User: The target is a STAS domain-containing protein from an unclassified Streptomyces.

Target sequence: MLHVTARTGDHVTARLSEDVDLCSTPGLRAVGDRIIDEGCRHHTLDAHDTHRMDDTGITLLITWYSRLEQHGGTLRVIEVQAPSALCSCGSAWTQS

Starting nanobody: QVQLVESGGGLVQAGGSLRLSCAASGSIFSFLAMGWYRQAPGKERELVAAINLSGSTEYADSVKGRFTISRDNAKNTVYLQMNSLKPEDTAVYYCNFGVSLRVMRNGGARKYWGKGTPVTVSS

Predicted structure:
Amino acid sequence: MLHVTARTGDHVTARLSEDVDLCSTPGLRAVGDRIIDEGCRHHTLDAHDTHRMDDTGITLLITWYSRLEQHGGTLRVIEVQAPSALCSCGSAWTQS
Amino acid sequence: QVQLVESGGGLVQAGGSLRLSCAASGSIFSFLAMGWYRQAPGKERELVAAINLSGSTEYADSVKGRFTISRDNAKNTVYLQMNSLKPEDTAVYYCNFGVSLRVMRNGGARKYWGKGTPVTVSS
């Protein structure tokens, strides 16, 4: 499932699932298509946890990119380091 | 529409250098980690180097210190600078892509393979 982690103005940041494939694509589409339909034009997808991808996942991302570009938007894919530096191991888990 | 065009391969003597280029057409470059694989005759394709949009890199142990991957986002192009070439570097080199460095380690998106560029290193 696509997890929205930040939404500010016309920008959204969301985390991709560990798999971006035939099985995960319906859940990813449900959230991503809705955000695009709502008119948010600038999407940043965090793929830090993603380790598997197939042709279905590629097609979804290309489709999202094309839809966003048609409306003057953007799609970026990033890999964000673990966001917490509050403590060794426990606090990082409580923030996710 | 996705096309990847590899170039820069050729015949070189051991100890020499080559620079490979991978030009990505269409929209795909703007959301991808990109990287290079190689396949020698009779062997499986293996990841050589990968770079993501933020510039983080990974290298196969066999090429660390000799190969450098870089990207020019304005040109949608990824380069592999190969120095101190050895006969065991002889292979067809392919570029490929994925959404993360972890996906690149798992083989990338196979459907979007380029035709490759052959590299032969003579002793």

Expert: Every structure and outcome here is computed, and none is measured.

User: The first variant swaps binder serine 100 to histidine, numbering sequentially along each chain. Ser100, in CDR3, rests against target Ala47 and Glu79 and hydrogen-bonds to the Thr50 backbone. Does this make the predicted association less stable?

Expert: Yes, predicted association becomes far less stable. No reliable pose emerges, but the larger ring may disturb how the loop sits. The starting nanobody remains the parent sequence.

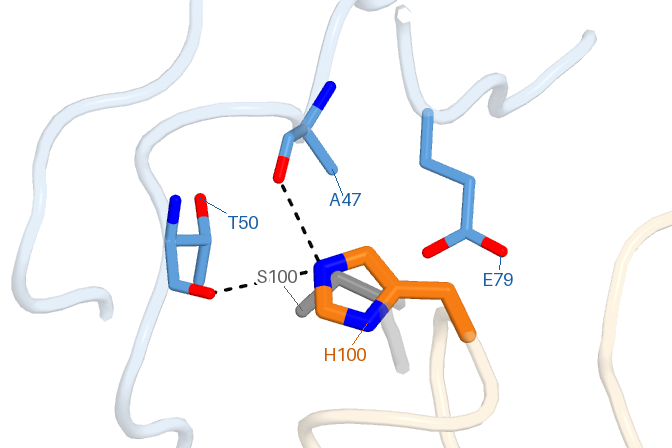
Serine 100 to histidine, with the old side chain gray, the new one orange, and target Ala47, Thr50 and Glu79 blue. Only one of the repeated predictions is pictured each time, with dashes for its possible hydrogen bonds; the text follows the consensus of the predictions, so the two can differ.

User: Next is valine 103 to leucine. In CDR3, Val103 lies along target Thr50, His51, Arg52 and Met53. Determine whether predicted binding rises.

Expert: No, predicted binding stays about flat, and the swap is not kept. Leucine touches only Thr50 and His51. Binder Ser100 and Arg102 gain hydrogen bonds while Asn52 and Val99 lose contacts, so the changes may cancel.

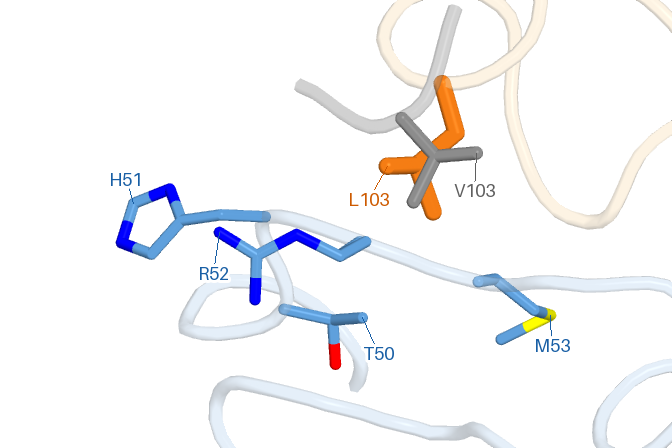
Valine 103 to leucine, beside target Thr50, His51, Arg52 and Met53.

User: CDR3's Arg102 forms a salt bridge with target Asp49, hydrogen-bonds to the His48 backbone and touches His51. What's the predicted effect of swapping arginine 102 to tyrosine?

Expert: Negative, and strongly so. The variant cannot be placed with confidence. A rigid, neutral ring probably cannot reproduce the polar contacts of a long, positively charged side chain.

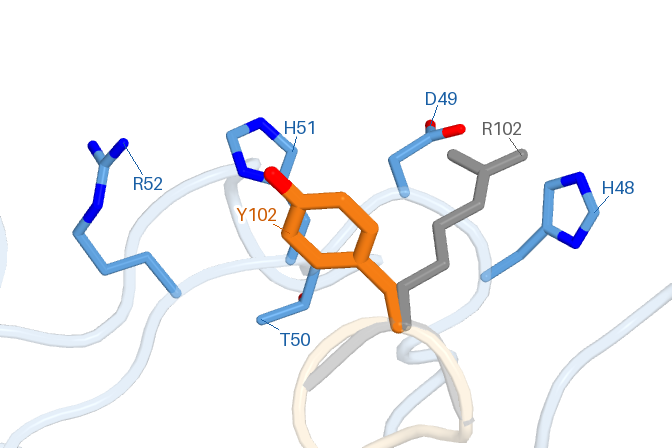
Arginine 102 to tyrosine, overlaid on the parent pose near target His48, Asp49 and His51.

User: One variant combines phenylalanine 31 to glutamine, valine 99 to threonine and serine 100 to threonine. CDR1's Phe31 touches target Leu61, Ile62, Tyr65 and Val77. In CDR3, Val99 touches Ala47, Thr50 and Met53, and Ser100 meets Ala47, Thr50 and Glu79. Is the modelled association less stable?

Expert: Yes, modelled association is much less stable, with no dependable pose. Making hydrophobic contact residues polar could be costly, but no single swap can be blamed.

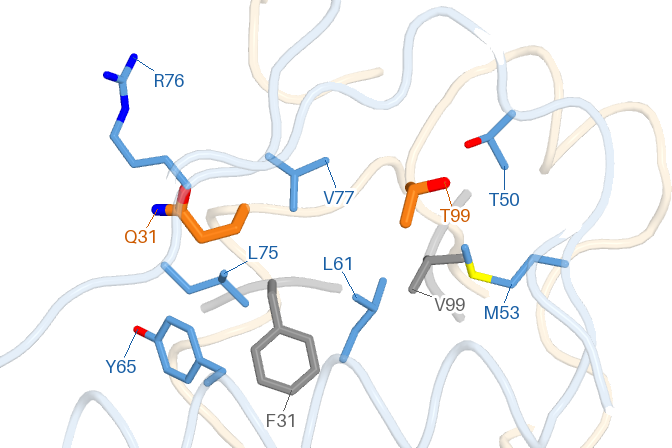
Valine 99 to threonine and phenylalanine 31 to glutamine, near target Thr50, Met53, Leu61, Tyr65 and Val77.

User: Determine whether predicted binding rises after swapping serine 100 to lysine, at that same contact with target Ala47, Thr50 and Glu79.

Expert: No, predicted binding falls steeply, and the binder's placement is uncertain. Lysine could in principle pair with Glu79, but its length probably suits this close approach to the target backbone poorly.

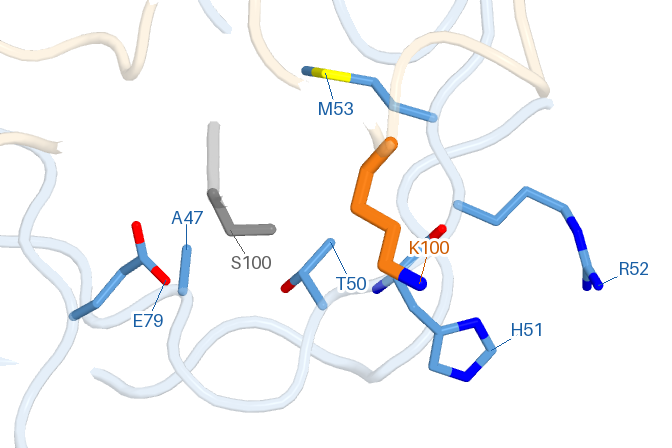
Serine 100 to lysine, overlaid on the parent pose near target Ala47, Thr50 and Glu79.

User: Now take serine 30 to alanine, asparagine 106 to methionine and tyrosine 112 to alanine. CDR1's Ser30 touches and hydrogen-bonds to target Tyr65. In CDR3, Asn106 hydrogen-bonds to the target's His51 backbone, and Tyr112 leans on Ile58. What's the predicted effect on binding?

Expert: Strongly negative, and no trustworthy pose is found. Removing hydrogen-bonding groups and an aromatic contact together may leave too little support, though their shares cannot be separated.

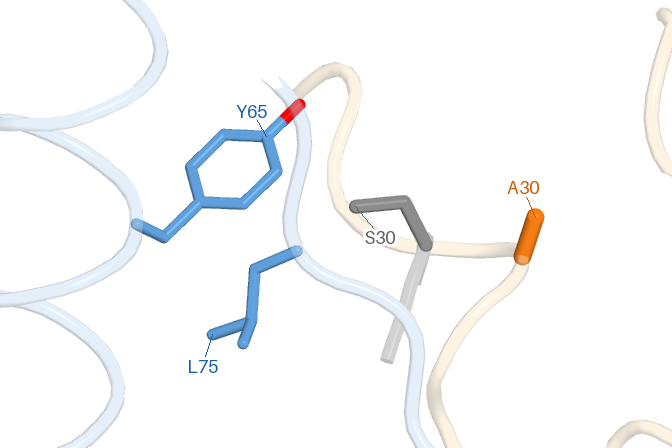
Serine 30 to alanine, overlaid on the parent pose near target Tyr65 and Leu75.

User: Consider phenylalanine 97 to tryptophan, serine 100 to glycine and asparagine 106 to glycine, all in CDR3. Phe97 touches target Ile58, while Ser100 and Asn106 hydrogen-bond to the target backbone at Thr50 and His51. Do these swaps make the computed association less stable?

Expert: Yes, computed association becomes far less stable, leaving the contacts unresolved. The glycines may loosen the loop, or tryptophan may crowd its neighbours, but this variant cannot distinguish those causes.

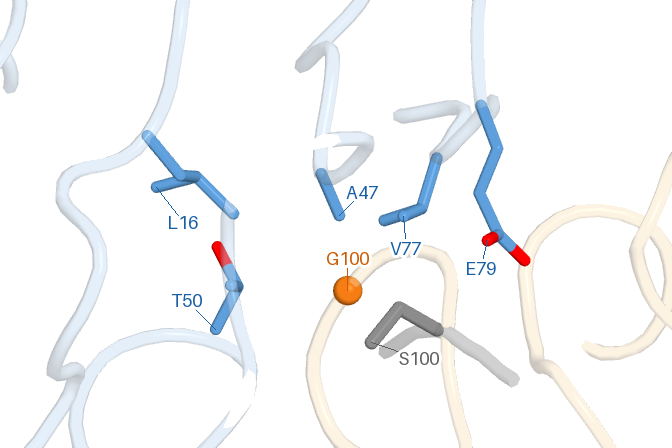
Serine 100 to glycine, overlaid on the parent pose near target Ala47, Thr50 and Glu79.

User: Swapping serine 30 to histidine alone replaces CDR1's hydrogen-bond partner for target Tyr65. Determine whether predicted binding rises.

Expert: No, predicted binding falls sharply. With no convincing pose, one can only infer that the ring fails to match serine's short reach to Tyr65. The parent sequence is still the starting one.

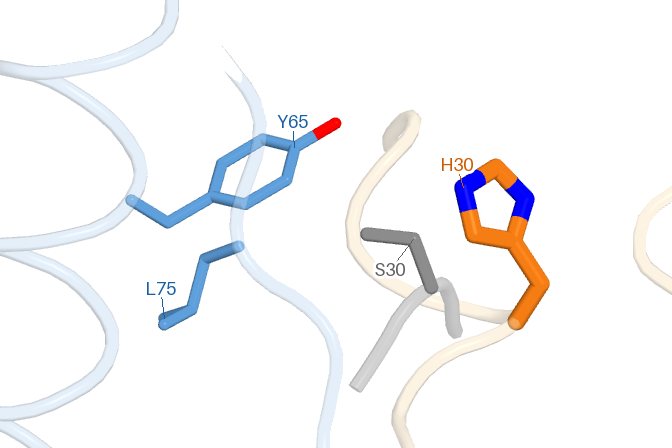
Serine 30 to histidine, overlaid on the parent pose near target Tyr65 and Leu75.

User: Binder Phe31 sits against target Leu61, Ile62, Tyr65 and Val77. What's the predicted effect of swapping phenylalanine 31 to isoleucine?

Expert: Positive. Isoleucine keeps Tyr65 and Val77 and trades Leu61 and Ile62 for target Leu75. A smaller, branched hydrophobic side chain may settle more easily where the target's helix meets its strand. Ile31 joins the parent sequence.

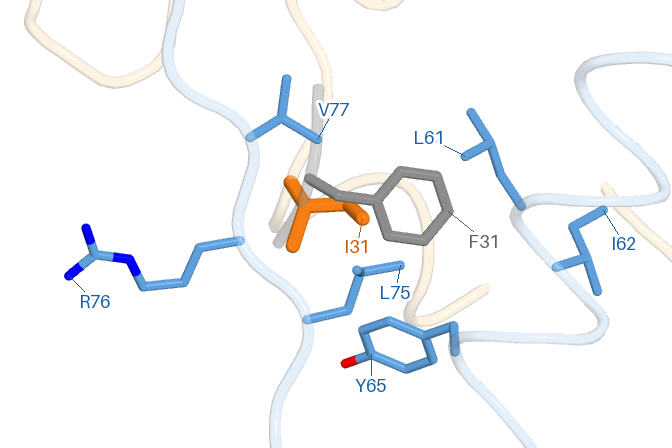
Phenylalanine 31 to isoleucine, among target Leu61, Ile62, Tyr65, Leu75 and Val77.

User: In this parent sequence, Ser100 still touches target Ala47 and Glu79 and hydrogen-bonds to the Thr50 backbone. Does serine 100 to histidine make the predicted association less stable here?

Expert: Yes, predicted association is again far less stable, so serine stays. This time histidine keeps serine's contacts and adds a hydrogen bond to the Ala47 backbone. Other contacts appear too, but binder Ile28 loses target Leu61, Ile62 and Tyr65. Accommodating the ring may shift CDR1 on the helix, so extra local bonds need not help overall.

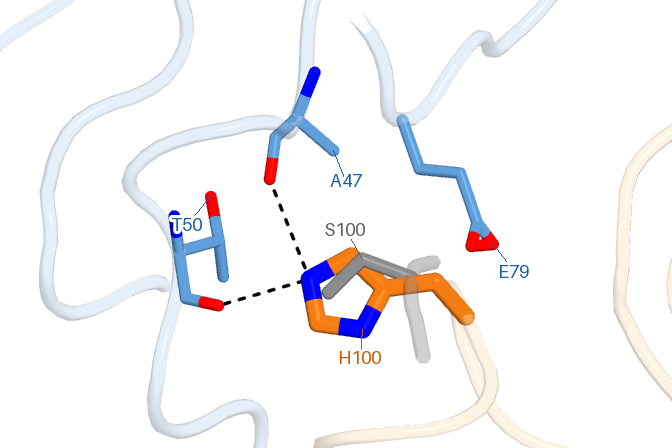
Serine 100 to histidine, beside target Ala47, Thr50 and Glu79.

User: Binder Phe97 now touches target Met53 and Ile58. Determine whether modelled binding rises after swapping phenylalanine 97 to leucine.

Expert: Yes, modelled binding rises, and Leu97 is carried forward. Leucine keeps only Ile58, but binder Val2, Val99 and Ala109 gain contacts with target Ile62, Val77 and Ile58, respectively. Although some other contacts disappear, the smaller side chain may let the surrounding residues settle better.

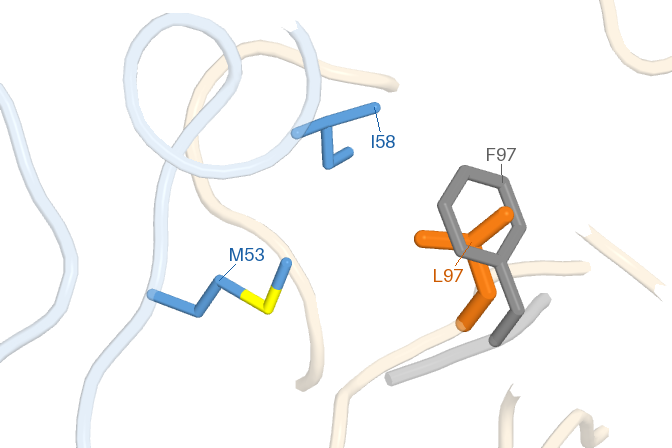
Phenylalanine 97 to leucine, beside target Met53 and Ile58.

User: CDR1's Ile28 lies against target Ile62 and Tyr65. What's the predicted effect on binding of swapping isoleucine 28 to proline?

Expert: Negative, so Ile28 stays. Proline keeps Tyr65 but loses Ile62. CDR3 contacts also change, with binder Arg110 gaining a salt bridge to target Asp55 and losing a backbone hydrogen bond to Met53. Proline's short reach and constrained backbone may fit the helix less well.

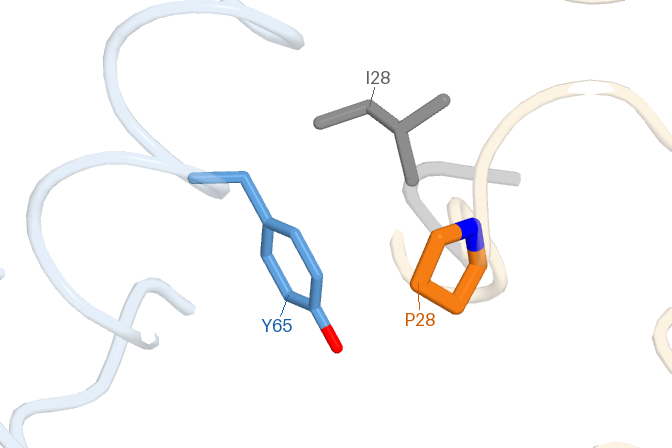
Isoleucine 28 to proline near target Tyr65, with the old binder overlaid on the new pose.

User: Another variant combines leucine 32 to phenylalanine in CDR1, serine 56 to arginine in CDR2 and methionine 104 to leucine in CDR3. Leu32 only grazes target Leu61, and the others make no consistent contact. Is the predicted association less stable?

Expert: No, predicted association becomes more stable, and all three swaps enter the parent sequence. Phe32 spreads across target Met53, Ile58, Leu61 and Ile62, Arg56 just brushes Gln81, and Leu104 has no lasting contact. Elsewhere, binder Leu53 gains target Val77, while binder Tyr112 loses Asp55 and Ile58. The ring plausibly fills a hydrophobic patch, but no variant isolates its contribution.

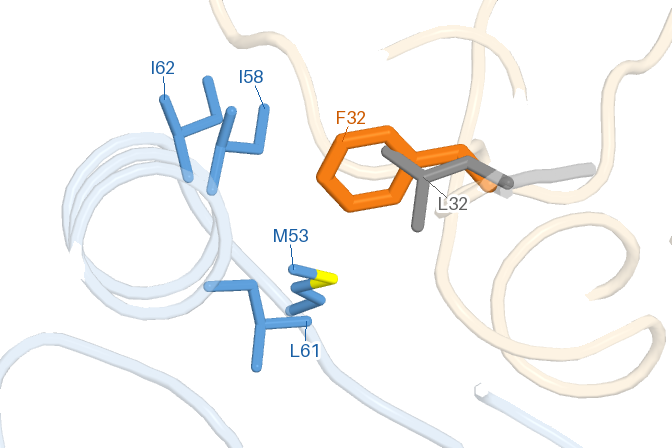
Leucine 32 to phenylalanine, among target Met53, Ile58, Leu61 and Ile62.

User: Binder Ile31 now contacts target Leu61, Ile62 and Tyr65. Determine whether computed binding rises after swapping isoleucine 31 to tyrosine.

Expert: No, computed binding falls, and isoleucine stays. Tyrosine holds only Tyr65, and neighbouring Phe32 loses target Met53. Together with the phenylalanine comparison, this suggests that position 31 suits a compact aliphatic side chain better than an aromatic one.

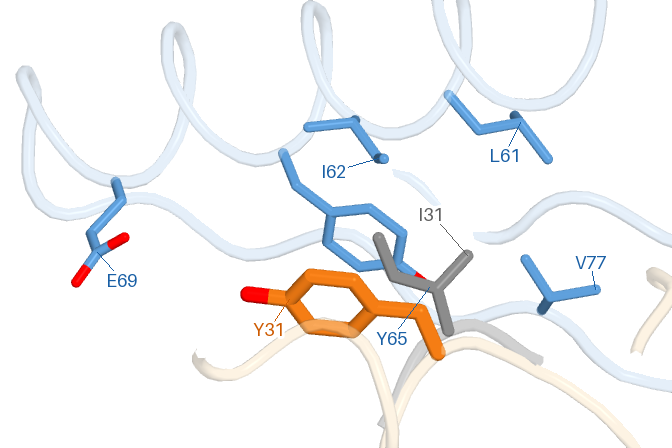
Isoleucine 31 to tyrosine, near target Leu61, Ile62 and Tyr65.

User: CDR3's Arg110 makes only glancing contact with target Asp55. What's the predicted effect of swapping arginine 110 to serine?

Expert: Neutral. Serine hydrogen-bonds to Asp55, which binder Tyr112 now touches too. These gains may simply offset the lost charge attraction. The parent sequence keeps Arg110.

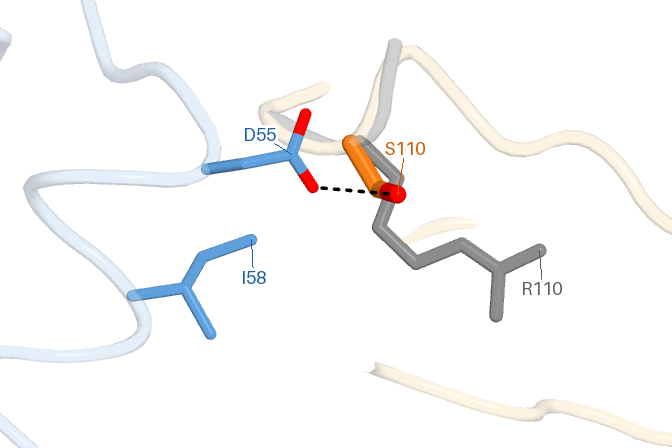
Arginine 110 to serine, beside target Asp55 and Ile58.

User: Binder Val103 rests along target Thr50, His51 and Arg52. Does valine 103 to asparagine make the modelled association less stable?

Expert: Yes, modelled association becomes less stable, so valine stays. Asparagine touches His51 and hydrogen-bonds to its backbone but gives up Thr50 and Arg52, while binder Phe32 loses target Met53. The new bond probably cannot repay the lost packing and the cost of pulling an amide out of water.

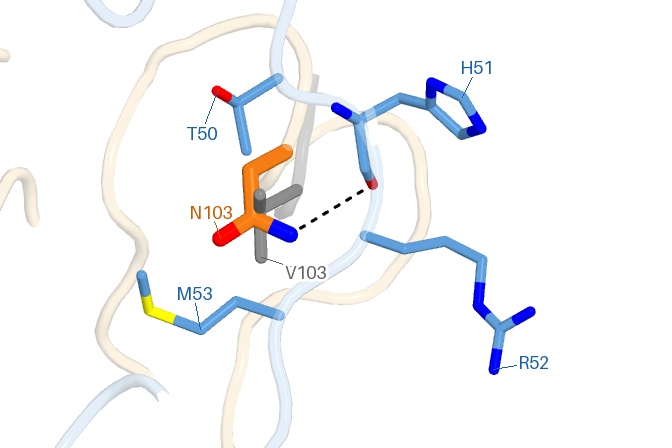
Valine 103 to asparagine, beside target Thr50, His51, Arg52 and Met53.

User: Which design comes out best overall?

Expert: It carries phenylalanine 31 to isoleucine, leucine 32 to phenylalanine, serine 56 to arginine, phenylalanine 97 to leucine and methionine 104 to leucine. It is predicted to bind far better than the starting nanobody, with a confidently modelled interface.

Final sequence: QVQLVESGGGLVQAGGSLRLSCAASGSIFSIFAMGWYRQAPGKERELVAAINLSGRTEYADSVKGRFTISRDNAKNTVYLQMNSLKPEDTAVYYCNLGVSLRVLRNGGARKYWGKGTPVTVSS

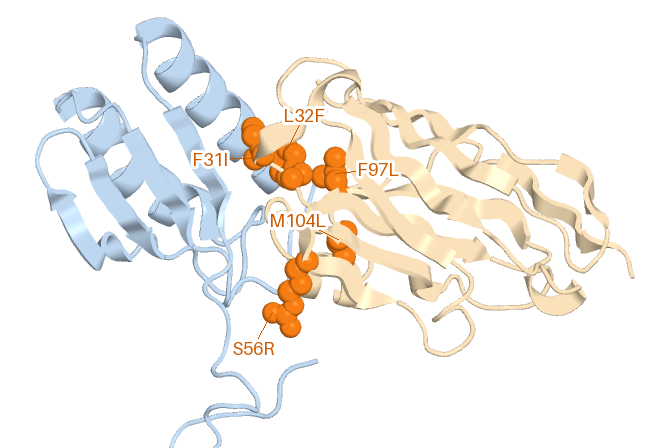
The whole final complex, with the target pale blue, the binder pale orange and side chains that differ from the start as orange spheres.

User: What does this target want from a binder?

Expert: The predictions favor well-fitted hydrophobic side chains against target Met53 and the helical face of Ile58, Leu61, Ile62 and Tyr65. On the binder, that means aliphatic Ile31 and Leu97, supported by Val99 and Ala109. Aromatic Phe32 spans this patch, though its benefit appears only alongside other swaps.

Along the target's loops, they favor keeping the binder's hydrogen bonds. Small Ser100 reaches the target backbone at Thr50, Arg102 at His48 and Asn106 at His51, while binder Asn52 and the Leu101 backbone engage target Glu79. Binder position 103 does best when nonpolar, with valine and leucine about equal, and position 110 accepts arginine or serine.

The predictions argue against histidine or lysine at binder position 100, histidine at 30 and tyrosine at 102 most strongly. They also disfavor aromatic rings at 31, proline at 28 and asparagine at 103. A new hydrogen bond or salt bridge tends not to help here when it comes at the expense of hydrophobic packing.